# Reading a minibinder interface on RdgC

The target is the recombination-associated protein RdgC from Desulfomicrobiaceae: MGFLAGSMSLTRFRLVEDTVEPTVLAEAAERLRRYAFRDIDNTAEERSFGWVAFGNMLDTSFENEPVDLGDYLVFALRLDTRRVPAAVFKKHVAVAMGQALAAAKAEGKKFLSKDEKLEIRERVALALRARFLPIPAIFQVVWNVRRHHVYLASVHPKVIDLFHEMFTQTFGLHLEPMDPYFSARAFLDVAELSLLDDHAPTIFTPGVV

The starting design is a 72-residue minibinder: VKFDFSDFPGINRKEIIFFYLIFLDDVSDMDPDEKEDELERFLRILLRYVSSSSSNPEDDADRLYEFLRSLL

In silico complex, binder last:
């Protein structure tokens, strides 16, 4: 609604380390490139993740926009996931089961064994996975290098865990979560933020709802 | 004060909100003089970002500056 009416789901971290070697910061783009996102559109893999540019999920080179904005490093975590809708899976299993049962009856069998049914389900799952394109999800990151604060645009536990591991692999640095009230305020939409006004200055006040 | 993102086609609303939230967090423990200094620094960072992604960076930067200043 208002100019900042949208909610932003984010998690705030602090670096465990008291200091960061200047070479880590100077080679940030090279380090991100080392663990850059790799596309799986033409594979059978269920998911892929890696770093992409802050403003362009297709940029894994980090040469088309700066990572270093002075006091901030900016980039994003991309996660692509293939998902077969449950109804589609159920349909295809039912078709495959019917065909297998008909074939078994033609050979004098009465029914399919438990192992045969499991094999059919596994075959259908594999075949369907290859026919669905991955769905990209992008989680932007801002690192305030002066204050040792790192912000991730997600509050989902699985994304946070992946981000934490990737960050450590990339930079050799460790994150710890910060103030829960900040995460709750940034995660809550405008109506919920008004419920927290008594605890902190609210910068999201007002006109958001 | 309202900021109409449709007037700034080269600026992603989610990204501006993200940067703004981080700025507000960064200055939350500062006195007024420090906040003013940090606003100037923050705006320069945003201008560098906008310039790399905007088709009309000078105009976008001026409007973004006025918007952010009005929030302080």
């Amino acid at each position: 609604m208002g100019f900042l009416a949208g909610s932003m789901s984010l998690t705030r971290f602090r670096l465990v380390e008291d200091t960061v070697e200047p070479t880590v910061l100077a080679e940030a783009a090279e380090r991100l490139r080392r663990y850059a996102f790799r596309d799986i559109d033409n594979t059978a893999e269920e998911r892929s993740f890696g770093w992409v540019a802050f403003g362009n999920m297709l940029d894994t080179s980090f040469e088309n926009e700066p990572v270093d904005l002075g006091d901030y490093l900016v980039f994003a975590l991309r996660l692509d996931t293939r998902r077969v809708p449950a109804a589609v899976f159920k349909k295809h299993v039912a078709v495959a089961m019917g065909q297998a049962l008909a074939a078994a009856k033609a050979e004098g069998k009465k029914f399919l064994s438990k192992d045969e049914k499991l094999e059919i389900r596994e075959r259908v799952a594999l075949a369907l996975r290859a026919r669905f394109l991955p769905i990209p999800a992008i989680f932007q990151v801002v690192w305030n290098v002066r204050r040792h604060h790192v912000y991730l645009a997600s509050v989902h536990p699985k994304v946070i865990d992946l981000f934490h591991e990737m960050f450590t692999q990339t930079f050799g640095l460790h994150l710890e979560p910060m103030d829960p009230y900040f995460s709750a305020r940034a995660f809550l939409d405008v109506a919920e933020l008004s419920l927290l006004d008594d605890h902190a200055p609210t910068i999201f006040t007002p006109g958001v709802v | 004060v309202k900021f109409d993102f449709s007037d700034f086609p080269g600026i992603n609303r989610k990204e501006i909100i993200f940067f703004y939230l981080i700025f507000l967090d960064d200055v939350s423990d500062m006195d007024p003089d420090e906040k003013e200094d940090e606003l100037e620094r923050f705006l320069r960072i945003l201008l560098r970002y906008v310039s790399s992604s905007s088709s009309n960076p000078e105009d976008d930067a001026d409007r973004l500056y006025e918007f952010l200043r009005s929030l302080l």

The binder's first helix lies against target strands bearing V142 and Y151, with F54 nearby. Its second helix meets the target loop around L69, and target arginines R12, R146 and R147 offer positive charge.

All structures and outcomes here are computed, with effects judged by comparing modelled interfaces rather than by experiment. Each trial substitutes binder residues in the reference, meaning the best design so far.

## Trial 1: I45->V

Binder I45, in the second helix, rests against target L69, D71 and Y72. What does a shorter side chain do here?

Prediction: computed binding goes up, and this becomes the reference. Valine keeps L69 and Y72 but leaves D71, perhaps sparing that charged group a greasy neighbor.

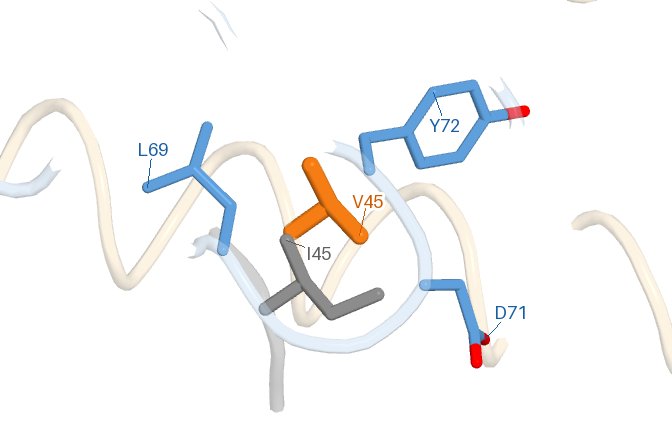
I45->V beside target L69, D71 and Y72, with the old side chain gray, the new one orange and target residues blue. The close-ups each come from a single predicted structure, whose polar contacts are dashed; the text goes by what most predictions agree on, which may be fewer bonds.

## Trial 2: L21->D/D26->E

In the first helix, L21 touches target A184, while D26 hydrogen-bonds to target Y72, N144 and Y151 and pairs with R147. What happens with one acid added and another lengthened?

Prediction: the pair is predicted to improve binding, and both carry forward. The pose shifts, and D21 meets target L10. E26 keeps the salt bridge, trades Y72 for H149 and adds a backbone hydrogen bond with R147. Longer reach may suit this polar cluster, though neither substitution is tested alone.

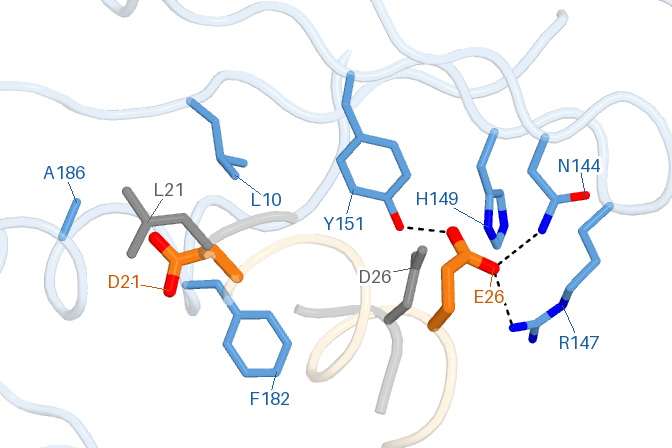
L21->D/D26->E with target L10, N144, R147, H149 and Y151.

## Trial 3: R13->M

R13, in the first helix, only grazes target M1 and G2. Does removing its charge matter?

Prediction: computed binding is essentially unchanged, so the reference stays. Methionine finds no lasting partner, and contacts gained and lost elsewhere in the shifted pose may cancel.

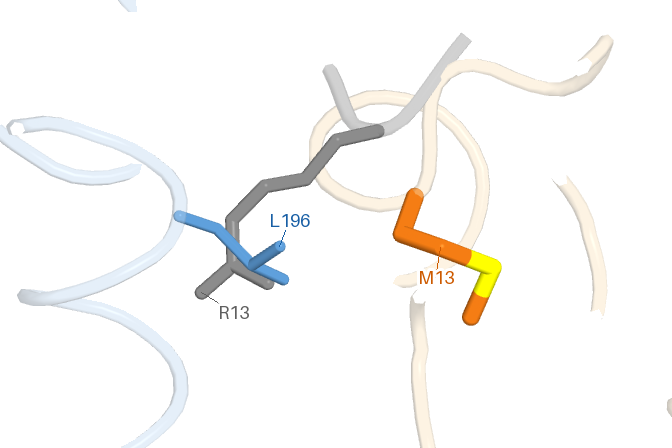
R13->M near target L196, with the old binder superimposed on the new pose.

## Trial 4: E26->Y/R48->L

E26 bonds to target N144, R147, H149 and Y151. R48, in the second helix, lies against target P66 and L69 and forms a salt bridge with E65. How do uncharged replacements fare?

Prediction: a large predicted loss, and the pair is dropped. The model cannot place this binder with confidence, so no new contacts can be read. Removing the charged partners of R147 and E65 is a plausible cause, but their shares cannot be separated.

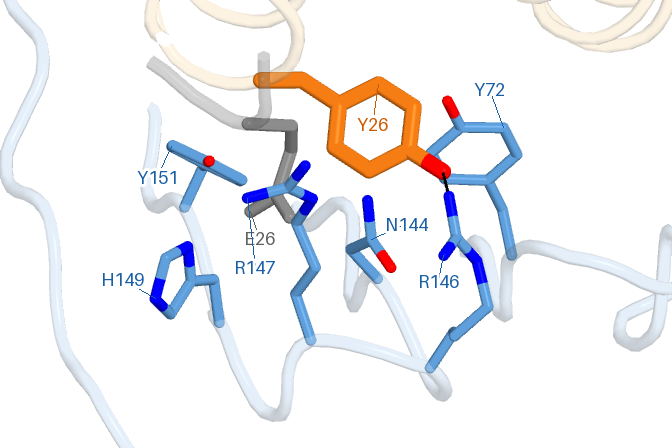
E26->Y with target Y72, N144, R146, R147, H149 and Y151.

## Trial 5: F18->M/S28->N

F18 nestles among target L10, Q140, V142, Y151, L152 and A153, while S28, further along the first helix, has no stable partner. What follows when a flexible chain replaces the ring?

Prediction: computed binding holds about level, and the reference stands. In a shifted pose, M18 covers much of the same patch, giving up Y151 and L152 but reaching F54. N28 stays unengaged. Hydrophobic bulk may matter more here than aromaticity.

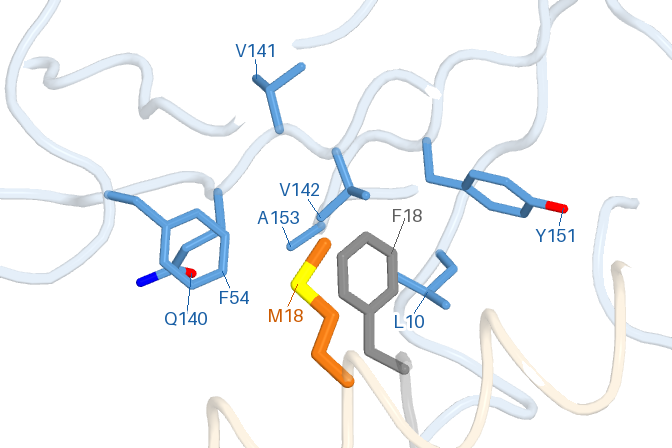
F18->M among target L10, F54, Q140, V142, Y151 and A153.

## Trial 6: I17->K

I17, in the first helix, leans on target L4. What does a long, positively charged side chain do here?

Prediction: this is a better predicted binder and the new reference. Lysine only brushes target S7 and M8, while the pose moves and binder R48 reaches target F54. These contacts do not clearly explain the gain.

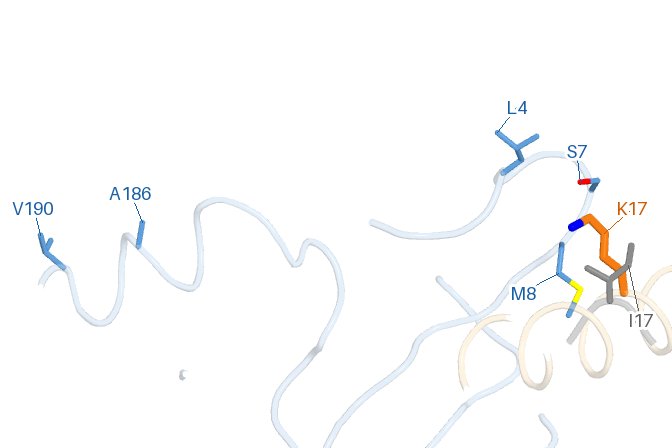
I17->K near target L4, S7 and M8.

## Trial 7: S52->M

S52, in the loop after the second helix, has no steady partner in the reference. What comes of extending it?

Prediction: computed binding goes down, so serine stays. Methionine reaches target E65 and P66, but the pose shifts and binder R44, V45 and R48 lose contacts with target L69, V74 and F54, respectively. The new packing may come at the second helix's expense.

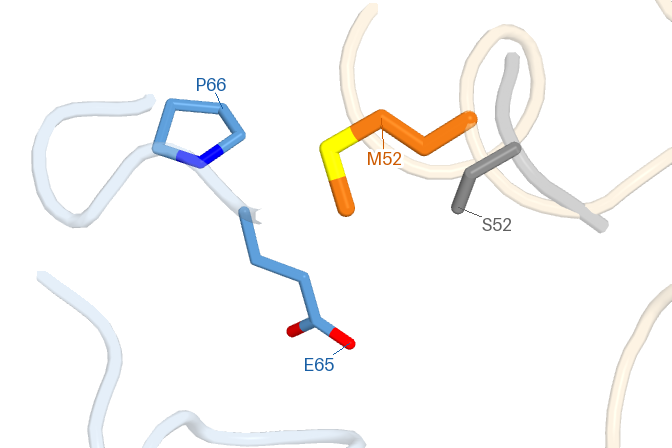
S52->M beside target E65 and P66, with the old binder superimposed on the new pose.

## Trial 8: D21->F

D21 now sits against target F3. How does an aromatic ring compare with the acid?

Prediction: the substitution is predicted to boost binding and is kept. F21 settles on target L4 and M8, and in the shifted pose binder F5 and R13 engage target F3. A ring probably suits this oily N-terminal stretch, which suggests the earlier aspartate was merely tolerated.

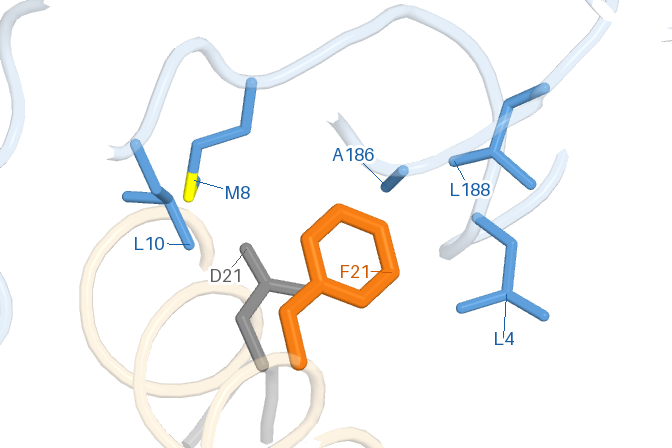
D21->F with target L4, M8 and L10, the old binder superimposed on the new pose.

## Trial 9: I22->V/D62->E

I22, in the first helix, contacts target Y72, V142 and Y151. D62, in the third, has no regular partner. What do these conservative substitutions do?

Prediction: a predicted gain, and both join the reference. V22 keeps the same neighbors and E62 remains unengaged. Binder K17 gains a hydrogen bond to the backbone of target G6, and binder F18 reaches target V141. The smaller valine may let the helix settle, though its effect is not isolated.

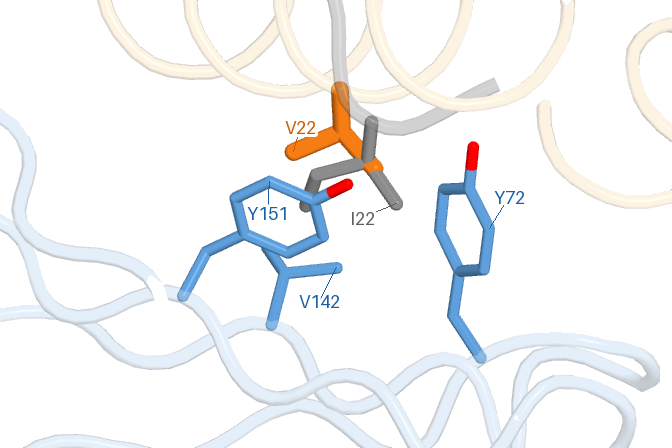
I22->V against target Y72, V142 and Y151.

## Trial 10: E15->N

E15, in the first helix, lies on target F54 and hydrogen-bonds to Q140. What changes with a shorter, neutral side chain?

Prediction: computed binding falls sharply, and glutamate stays. Asparagine retains both interactions, although binder K17 and F21 lose their packing against target L4. Length or charge may matter, but the contacts hardly account for so large a drop.

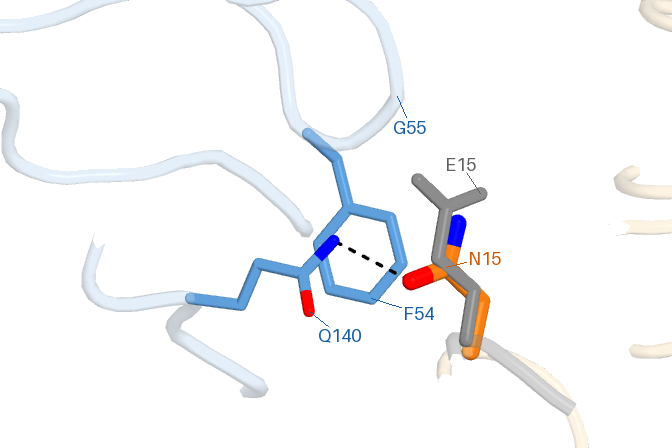
E15->N beside target F54, G55 and Q140.

## Trial 11: I16->L/K17->M

In the first helix, I16 touches target F3. K17 by now lies along target F3, L4 and M8 and hydrogen-bonds to the backbone of L4, A5 and G6. How does a wholly nonpolar pair fare?

Prediction: this is a poorer predicted binder and is set aside. L16 loses its contact, and M17 touches target L4 and G6 without hydrogen bonds. Methionine lacks lysine's amino group, a likely cost, but L16 may contribute too.

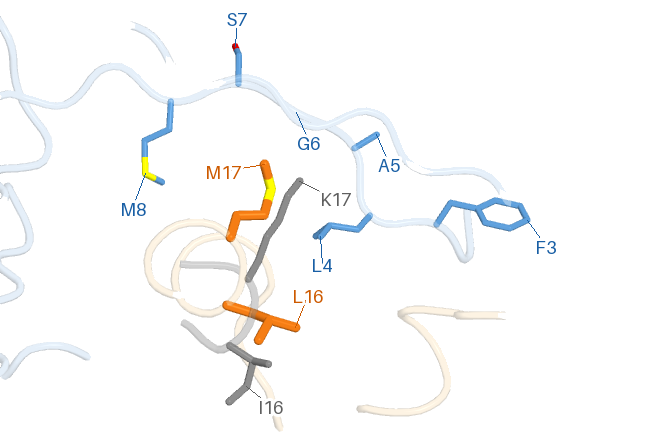
I16->L/K17->M along target F3, L4, A5, G6, S7 and M8.

## Trial 12: D25->N/L72->V

D25, in the first helix, forms a salt bridge with target R12, hydrogen-bonds to Y151 and touches F182. Binder L72, at the C terminus, has no lasting partner. What happens with an amide and a shorter end residue?

Prediction: the pair is predicted to impair binding severely and is discarded. N25 rests against target Y151 and P206, with neither the salt bridge nor the hydrogen bond. Since binder V72 also stays off the target, the missing charge is the likelier cause.

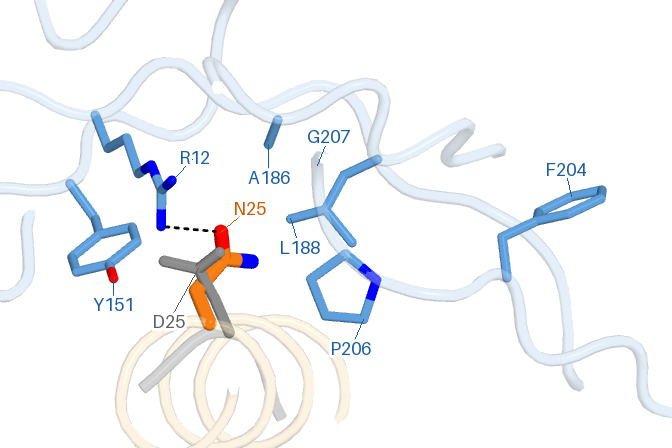
D25->N near target R12, Y151 and P206.

## Trial 13: D25->Y

The reference still has D25 bonded to target R12 and Y151. What does a large polar ring do instead?

Prediction: computed binding drops steeply, so aspartate remains. The pose shifts, and tyrosine meets target L10 and Y151 but loses R12. Both neutral replacements forfeit the salt bridge and hydrogen bond, suggesting that this spot needs an acid.

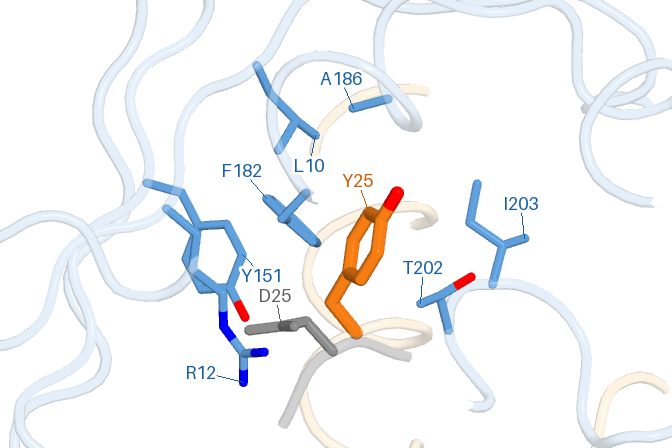
D25->Y with target L10, R12, Y151 and F182.

## Trial 14: K17->W/L72->R

K17 packs along the target's N-terminal loop and bonds to its backbone, while binder L72 has no stable contact. What do a bulky ring and a charged end residue bring?

Prediction: the pair is predicted to diminish binding greatly, and neither is kept. W17 touches only target L4, R72 finds no partner, and binder F5 and R13 let go of target F3 as the pose moves. Like methionine, tryptophan does not reproduce lysine's backbone bonds, though R72 could share responsibility.

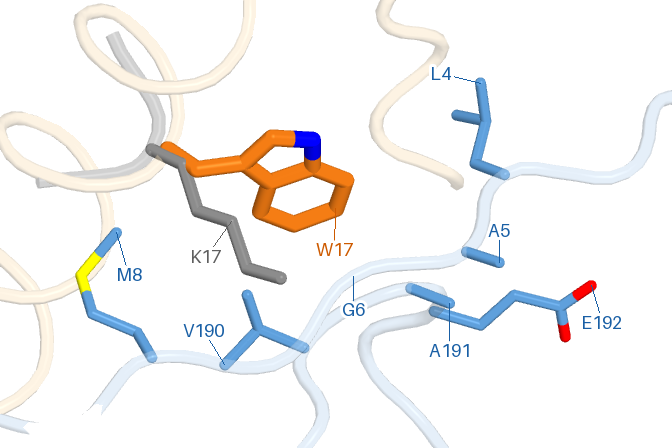
K17->W near target L4, A5, G6 and M8.

## Trial 15: E26->R/L71->F

E26 pairs with target R147 and hydrogen-bonds to N144, H149 and Y151. L71, in the third helix, touches target F3. What follows from a charge reversal and an added ring?

Prediction: this is a far poorer predicted binder, and the reference is unchanged. No reliable pose emerges. Arginine would plausibly repel target R147, and both designs lacking an acid at 26 lose a dependable pose, although each carries a second substitution.

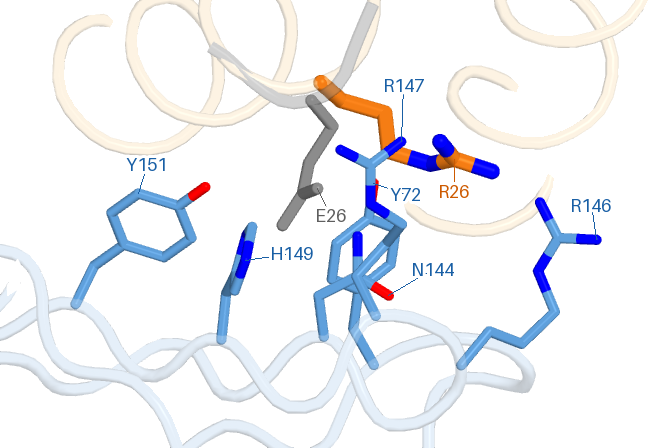
E26->R with target Y72, N144, R146, R147, H149 and Y151.

## What the predictions favor

The best design is the reference from trial 9, carrying I17->K/L21->F/I22->V/D26->E/I45->V/D62->E. It is a far better predicted binder than the start, with a confidently modelled interface.

Its sequence is: VKFDFSDFPGINRKEIKFFYFVFLDEVSDMDPDEKEDELERFLRVLLRYVSSSSSNPEDDAERLYEFLRSLL

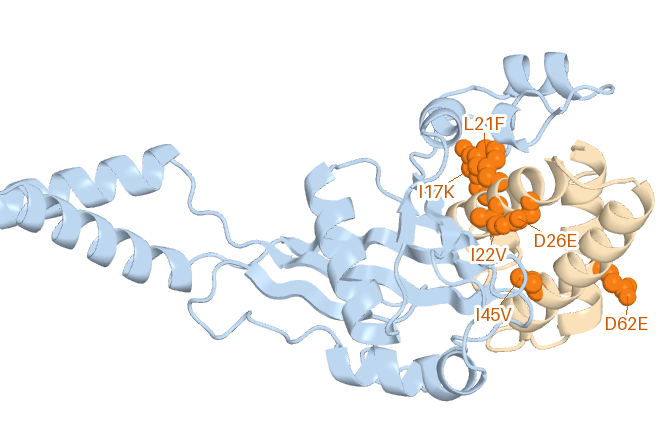
The final complex, with the target pale blue, the binder pale orange and side chains that differ from the start as orange spheres.

The predictions favor a hydrophobic center, with binder F18 and F19 covering the patch around target F54 and V142. Methionine appears tolerated at 18. Compact valines suit binder positions 22 and 45 beside target Y72. At the target's N-terminal loop, the preferred binder residues are a ring at 21 for L4 and M8, and lysine at 17 for the backbone.

Around that center, the models favor acids: binder D25 for target R12, binder E26 for target R147 and its polar neighbors, and, for less clear reasons, binder E15 beside target Q140. They argue against removing those charges, making position 17 nonpolar or extending position 52 to methionine, whose added contacts come with a predicted loss.